# Minibinder variants against a GINS subunit domain-containing protein

The target is a GINS subunit domain-containing protein from Thermococcaceae.

Target sequence: MNEVEVSVRFVRDFGEWKAGDTTVLKVDDFRRLYAAGVVEPVGFQRFIEEVAKLTYLEMKNTEPQELPDNFYDKVKLIEEVLTARLLSGDVTALDKLKRFKNHVKKLKMTRLEKIFYRALLRPNSLEIENKLTREERELYKKWSLEIQAFLGGVGNE

Starting binder: MLTKQDLIDSGRDFYRFLFDGEVTPEQVDEAVEELVEAMREEYGIEELENWTEEEMDNFIFEFFLKQ

Structure prediction before any mutation:
């Protein structure tokens, strides 16, 4: 599994780094340094905006769109950061978190409907798999297999 | 060809989506008026005739997401 990386900016001096410096961290390092108040993520708001755009477009179209790499891992990270901000007293994070979760829920539900329908009608399609995230491919393959087993096995007894 | 009404309709649709019922019809109308004025100021309304739906959608996205 390729590890998700987070672009960050140092908000205070840390080791060889100076406040204002930017770098890329692996997720586990990001979580540790963010919790310590050393870094802030860069591009966080842009990803939240991209999720809104992707959700809207997904709901407009009958075919699943291709999502950015490691999409659901990034979604989880965003939810963690917004939750941490809220728990630390940043009440402005509440509306952002609620709206973000709502968009993600709509995106997931819309894509699940498309995935299930395609597992039923076009099992084992590489064209369809190429539009899915790794998590969704596992679900598509599992549903395809179980549906075909039911159609070919259970009703023929 | 895309028209002013196409921009209005798509802008309204996207703005309502962003806030999932947390905005009044008056707020939506005001937001769409600002979208149309931005189009007029930056390109002129007639430029829509030369745009694809994707180009119009990208303008709408940029306007409302960067606000």
């Amino acid at each position: 599994m390729n590890e998700v990386e987070v672009s960050v900016r140092f908000v205070r001096d840390f080791g060889e780094w100076k406040a204002g410096d930017t770098t890329v961290l692996k997720v586990d390092d990001f979580r540790r340094l963010y919790a310590a108040g050393v870094v802030e993520p860069v591009g966080f708001q842009r990803f939240i905006e991209e999720v809104a755009k992707l959700t809207y477009l997904e709901m407009k179209n009958t075919e699943p769109q291709e999502l950015p790499d490691n999409f659901y891992d990034k979604v989880k990270l965003i939810e963690e950061v917004l939750t941490a901000r809220l728990l630390s007293g940043d009440v402005t994070a509440l509306d952002k978190l609620k709206r973000f979760k709502n968009h993600v829920k709509k995106l997931k539900m819309t894509r699940l409907e498309k995935i299930f329908y395609r597992a039923l009608l076009r099992p084992n399609s590489l064209e369809i798999e190429n539009k899915l995230t790794r998590e969704e491919r596992e679900l598509y393959k599992k549903w395809s297999l179980e549906i075909q087993a039911f159609l070919g096995g259970v009703g023929n007894e | 060809m895309l028209t002013k009404q196409d921009l209005i309709d798509s802008g309204r649709d996207f703005y309502r989506f962003l806030f999932d019922g947390e905005v009044t019809p008056e707020q939506v109308d005001e937001a769409v008026e600002e979208l149309v004025e931005a189009m007029r100021e930056e390109y002129g309304i007639e430029e829509l005739e030369n745009w694809t739906e994707e180009e119009m959608d990208n303008f709408i996205f940029e306007f409302f997401l960067k606000q």

Every complex here is a prediction, and effects on binding are computed from those models rather than measured.

## F17K and D57P

The first candidate combines F17K in binder helix 1 with D57P in helix 4, and it ranks far worse than the starting design. Originally, F17 lies against target T55, Y56, M59 and H103, while D57 forms a salt bridge with target K60. The mutant cannot be placed reliably on the target. Lysine brings charge to a largely nonpolar patch, and proline removes an acid and may disrupt the helix, so either could be responsible. The starting design remains the baseline.

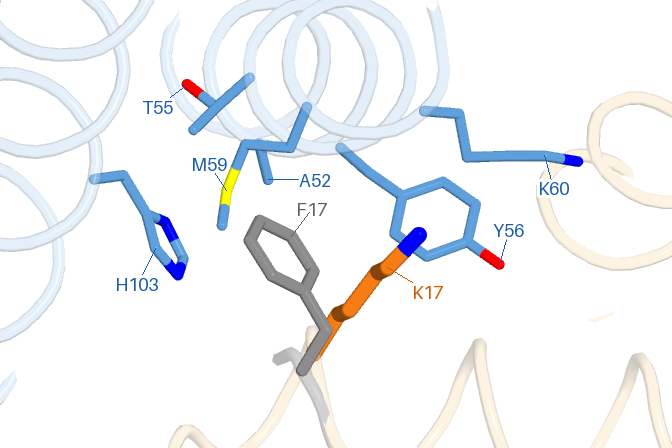
F17K laid onto the earlier pose, with the old side chain gray, the new one orange and target residues, including T55, Y56, M59 and H103, blue. Throughout, dashed lines are the polar contacts of just the one model drawn; the text follows the consensus of the predictions, so the two can differ.

## F19Y

With F19Y in helix 1, predicted affinity rises sharply. Both rings rest against target R99. Elsewhere, binder F17 gains contact with target A52, and binder D20 loses its hydrogen bond to target N102. A more polar ring may suit the neighboring arginine, but the contacts do not explain so large a gain. F19Y enters the baseline.

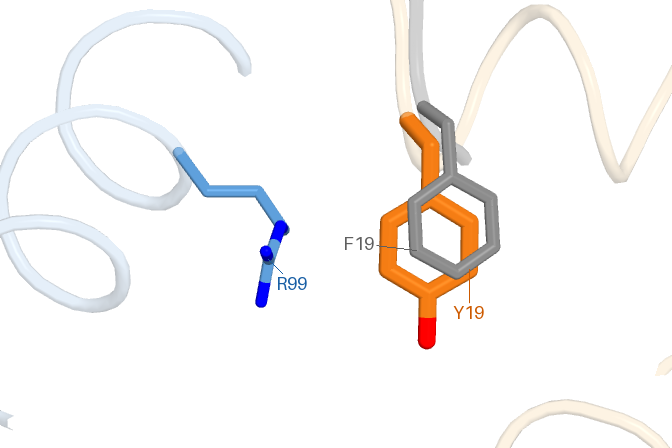
F19Y beside target R99.

## L18V and Y19Q

Predicted binding is much weaker when helix 1 carries L18V and Y19Q. In the baseline, the backbone of L18 hydrogen-bonds to target H103 and Y19 touches target R99; the candidate yields no trustworthy arrangement to compare. Valine is a poorer helix former and could disturb that backbone, while glutamine removes the ring next to the arginine. Their effects cannot be separated, and neither is kept.

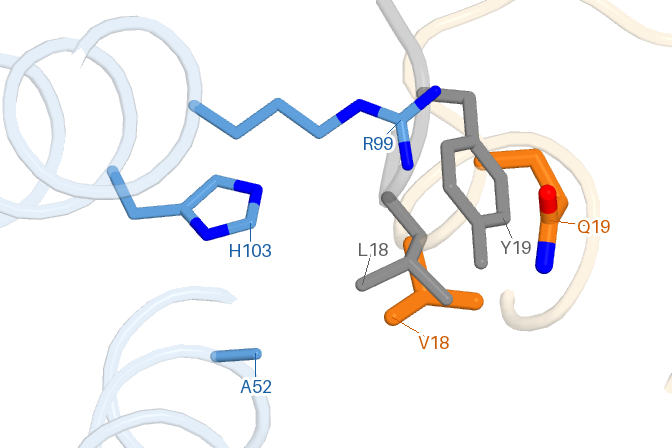
L18V and Y19Q with target A52, R99 and H103.

## L65I

The helix 4 mutation L65I is disfavored by the calculation. Leucine contacts target E49, and isoleucine reaches both E49 and K53, but binder D13 loses its hydrogen bond to target Y56. Branching close to the backbone may alter how the helix sits, offsetting the added contact. L65 stays.

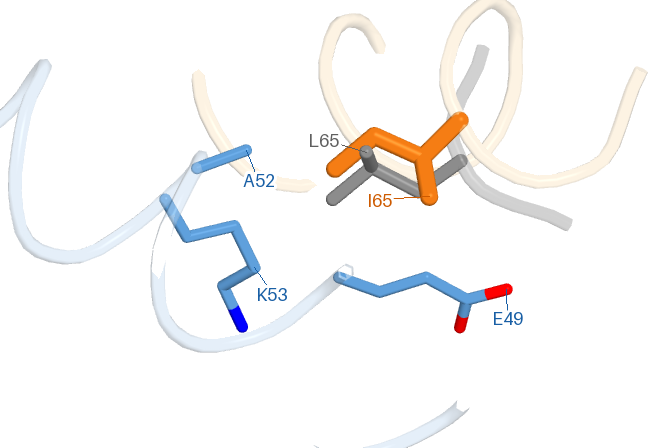
L65I near target E49, A52 and K53.

## F17Q and F61Y

This candidate pairs F17Q with F61Y in helix 4, and predicted affinity falls steeply. Baseline F17 covers target A52, T55, Y56, M59 and H103, while F61 meets target K53, Y56 and L57, so both rings adjoin the same tyrosine. The mutant complex is too uncertain for its contacts to be read. Both mutations add polarity where nonpolar packing seems to matter, though neither can be blamed alone. The baseline is unchanged.

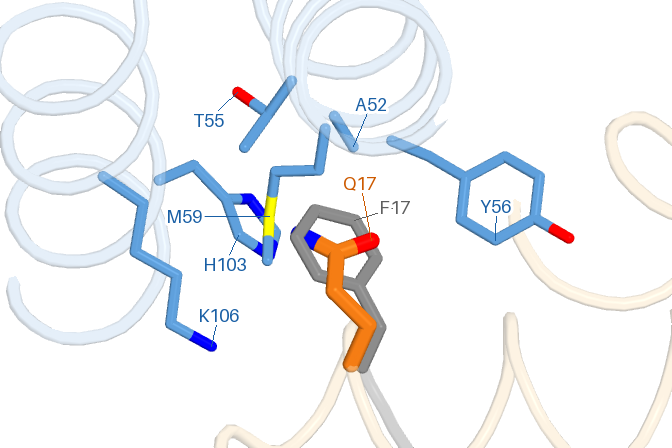
F17Q among target A52, T55, Y56, M59, H103 and K106.

## Y19W and F61Y

Together, Y19W and F61Y rank far worse than the baseline. W19 still leans on target R99, whereas Y61 keeps target K53 and Y56 but loses L57. The backbone hydrogen bond from binder L18 to target H103 also disappears, as does a salt bridge from binder E22 to target R99. A hydroxyl may fit poorly beside the target leucine, but this pair alone cannot establish that. Both mutations are dropped.

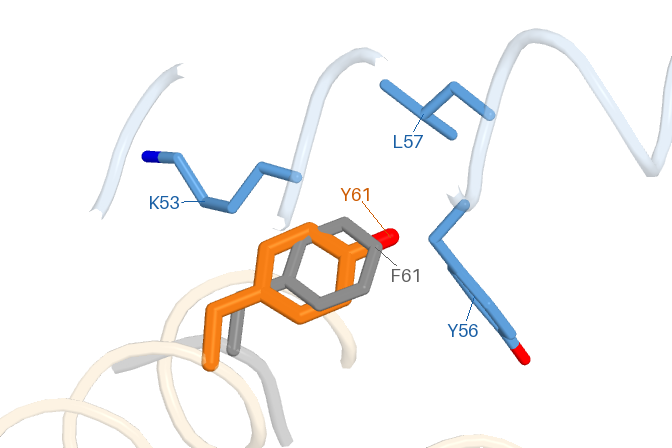
F61Y with target K53, Y56 and L57.

## F61E

F61E on its own causes a large decrease in predicted affinity. The ring that lay across target K53, Y56 and L57 is gone, and no dependable binding geometry emerges. Although glutamate could in principle pair with the lysine, the result suggests that this site needs a hydrophobic surface more than a complementary charge. F61 is retained.

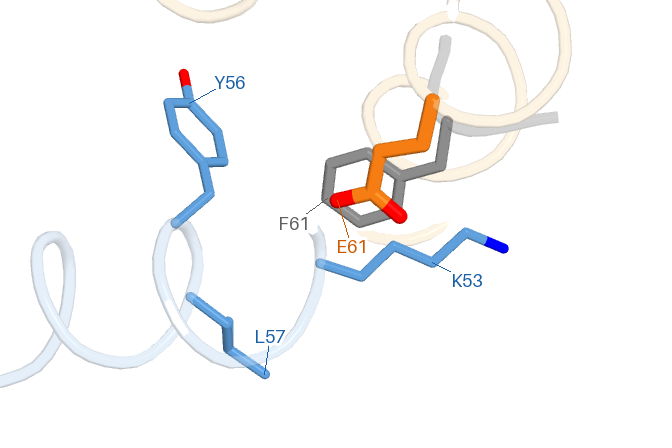
F61E with target K53, Y56 and L57.

## L65N

The calculation strongly disfavors L65N. Leucine sits against target E49, probably along the carbon portion of its side chain, whereas with asparagine the binder's placement is unresolved. A shorter, polar residue plausibly sacrifices both packing and helix stability. Leucine, a better helix former than either asparagine or isoleucine, remains in the baseline.

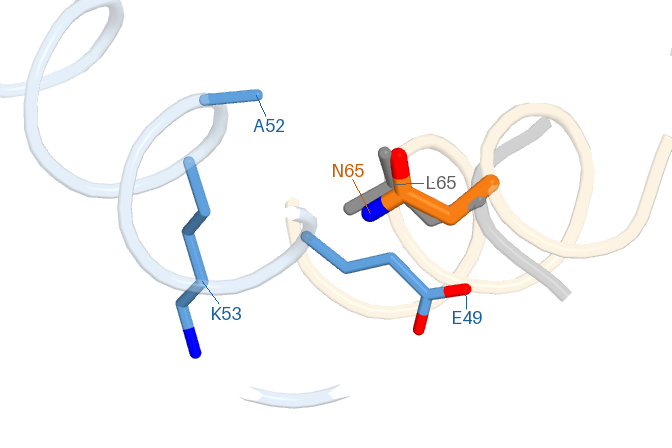
L65N near target E49, A52 and K53.

## F14W and L18Y

With F14W and L18Y in helix 1, predicted binding is stronger. F14 contacted only target Y56, while W14 extends over A52 and K53 too. Y18 preserves the backbone hydrogen bond to target H103 and adds packing against A52, R99 and H103. Binder L65 now reaches target K53, although binder D13 loses its hydrogen bond to target Y56. The larger aromatic side chains appear to cover the target helices more fully, with their individual shares unknown. Both join F19Y in the baseline.

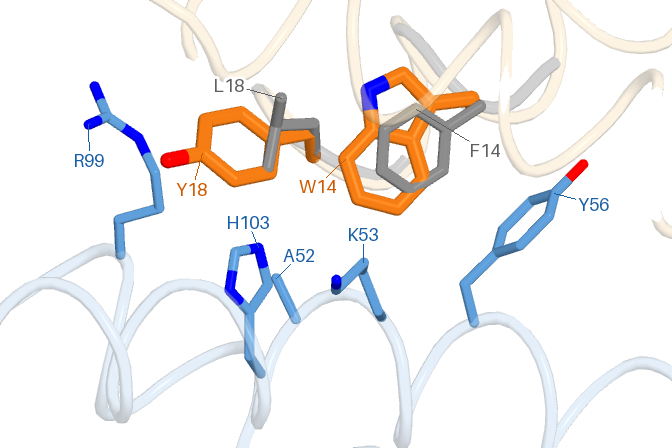
F14W and L18Y with target A52, K53, Y56, R99 and H103.

## F17M

Predicted affinity increases with F17M. In the baseline, the phenylalanine touches target A52, T55, Y56, M59, H103 and K106; methionine gives up M59 and K106 and holds the rest. Meanwhile, binder D57 gains packing and a hydrogen bond with target Y56. A flexible side chain that is still hydrophobic may let the neighboring residues settle better around that tyrosine. M17 is carried forward.

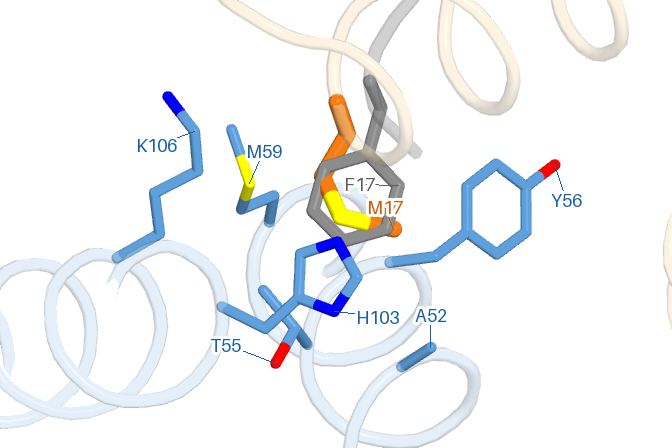
F17M among target A52, T55, Y56, M59, H103 and K106.

## S10N

S10N, in helix 1, leaves predicted affinity about the same. Serine only grazes target Y56 and K60, while asparagine hydrogen-bonds to both. Such bonds may do little more than replace bonds to water at the edge of an interface. The baseline keeps S10.

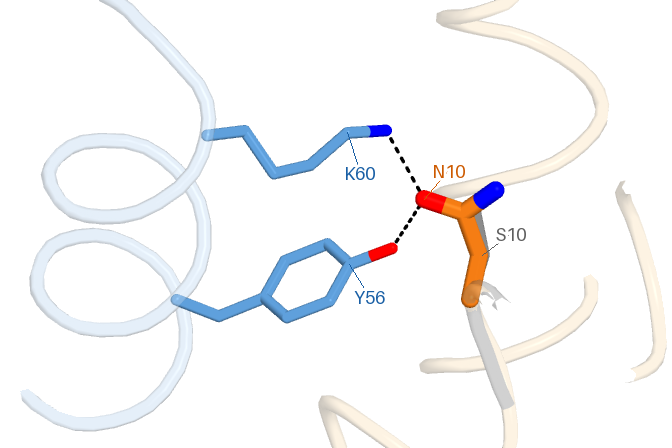
S10N beside target Y56 and K60.

## Y19W

Tested alone, Y19W ranks about level with the baseline. Tryptophan lies against target R99 as tyrosine does, so either ring seems adequate there. This points toward F61Y as the liability in the earlier Y19W and F61Y pair, although the surrounding binder sequence has since changed. Y19 stays.

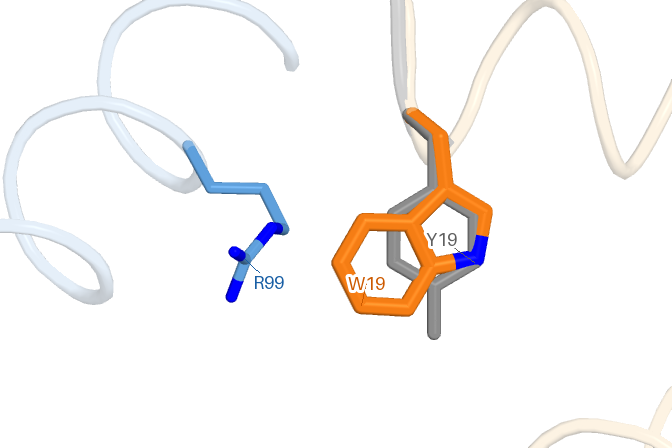
Y19W beside target R99.

## D57W

Predicted affinity falls when helix 4 takes D57W. Aspartate offered target Y56 packing and a hydrogen bond, and target K60 a salt bridge. Tryptophan makes only packing contacts, with target Y56, L57 and K60. Binder E53 also loses its salt bridge to K60, and binder M17 its contact with target A52. New links appear from the binder's S10 backbone to target Y56 and from its D13 to target K60, but these and the added bulk apparently do not replace the polar interactions of helix 4. D57 is retained.

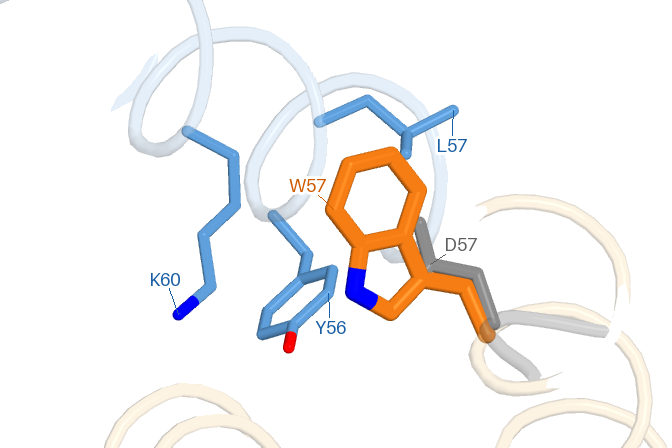
D57W with target Y56, L57 and K60.

## I60S

The candidate with I60S in helix 4 ranks worse. Isoleucine makes only glancing contact with target Y56, and serine has no persistent partner on the target. Binder M17 loses target A52 while gaining K106, and binder L65 loses target K53. These indirect changes suggest that I60 helps hold the binding residues in position, and it stays in the baseline.

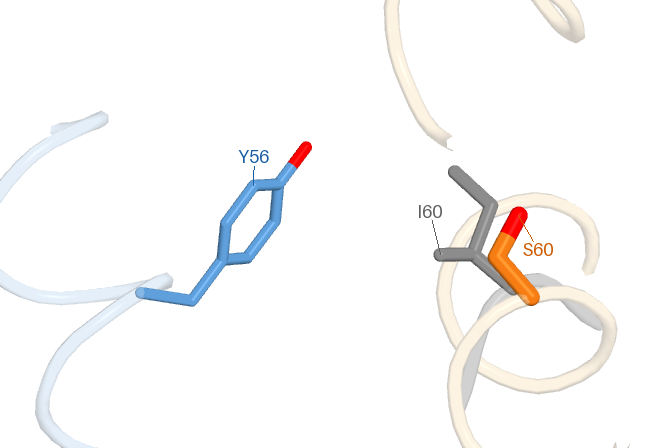
I60S near target Y56.

## M17Q and D20E

Combining M17Q with the loop mutation D20E makes predicted binding far weaker. Where methionine met target A52, T55, Y56 and H103, glutamine keeps only T55. E20 reproduces the aspartate's packing and salt bridge with target K106. Lost packing at position 17 is the likelier cause, consistent with the earlier polar substitutions there, but none of those was tested alone either. Neither mutation is adopted.

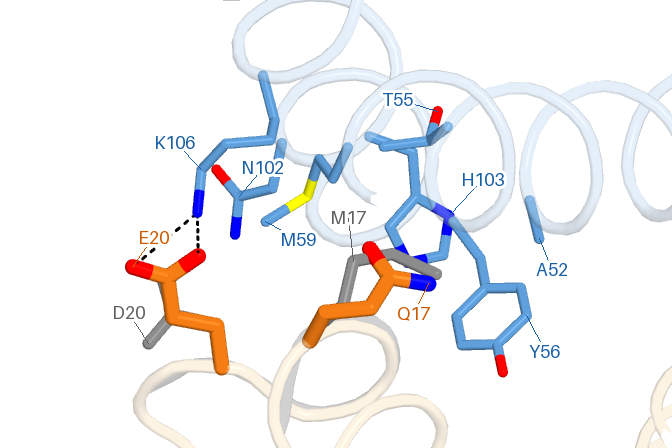
M17Q and D20E with target residues including A52, T55, Y56, H103 and K106.

## Y18D

Y18D is heavily disfavored by the calculation. The tyrosine's packing against target A52, R99 and H103 gives way to a salt bridge with R99, a hydrogen bond to H103 and a backbone hydrogen bond to N102. The binder shifts, and its R16, M17 and Y19 form backbone hydrogen bonds with target K106. Binder W14 and M17 both lose target A52, and binder Y19 leaves target R99. The new polar bonds seem a poor exchange for that packing, and Y18 is kept.

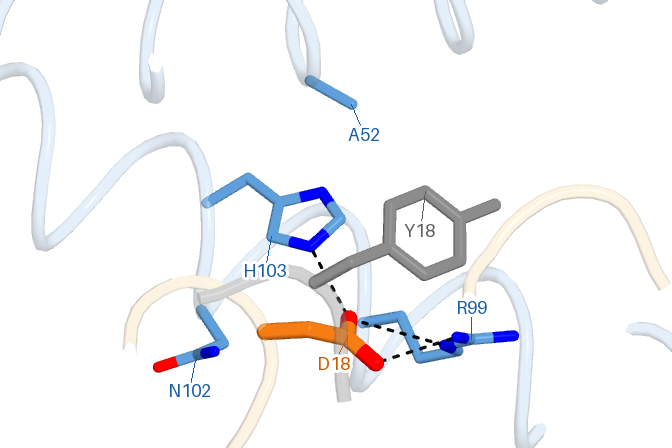
Y18D with target A52, R99, N102 and H103.

## D13R

Predicted binding is essentially unchanged by D13R in helix 1. Aspartate and arginine both merely brush target Y56, although binder M17 loses contact with target A52. Tolerance of a charge reversal suggests that position 13 contributes little in this baseline, which keeps D13.

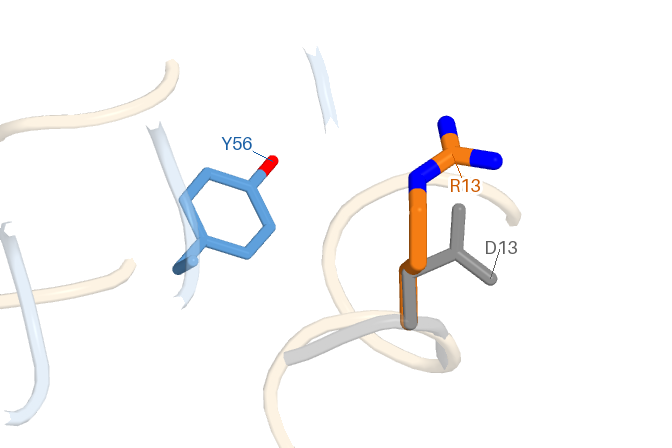
D13R near target Y56.

## The resulting design and the target's preferences

The best-ranked design carries F14W, F17M, L18Y and F19Y. It ranks far better than the start, and its interface is predicted with confidence.

Final binder: MLTKQDLIDSGRDWYRMYYDGEVTPEQVDEAVEELVEAMREEYGIEELENWTEEEMDNFIFEFFLKQ

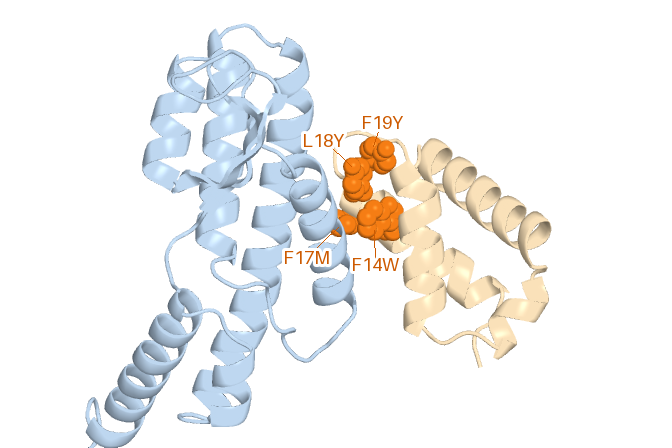
The whole final complex, with the target pale blue, the binder pale orange and the side chains that differ from the start shown as orange spheres.

The predictions favor a hydrophobic and aromatic face on binder helix 1. W14 and Y18, supported as a pair, spread over target A52, K53, Y56, R99 and H103. Position 17 suits a nonpolar side chain, with methionine ahead of phenylalanine in that setting. At position 19, beside target R99, tyrosine ranks well above phenylalanine, and tryptophan does about as well as tyrosine.

On helix 4, the calculations prefer phenylalanine at 61 against target K53, Y56 and L57, leucine at 65 against target E49 and K53, and isoleucine over serine at 60. Acidic binder residues border this packing: E53 and D57 pair with target K60, D20 with target K106, and E22 with target R99.

The predictions argue against charged or small polar replacements at binder positions 17, 18, 19, 61 and 65, though the evidence at 17 and 19 comes from paired mutations. They also disfavor trading the acid at 57 for bulk, and probably adding a hydroxyl at 61. Extra hydrogen bonds at the rim bring no clear predicted gain, and polar contacts that displace the central packing rank far worse.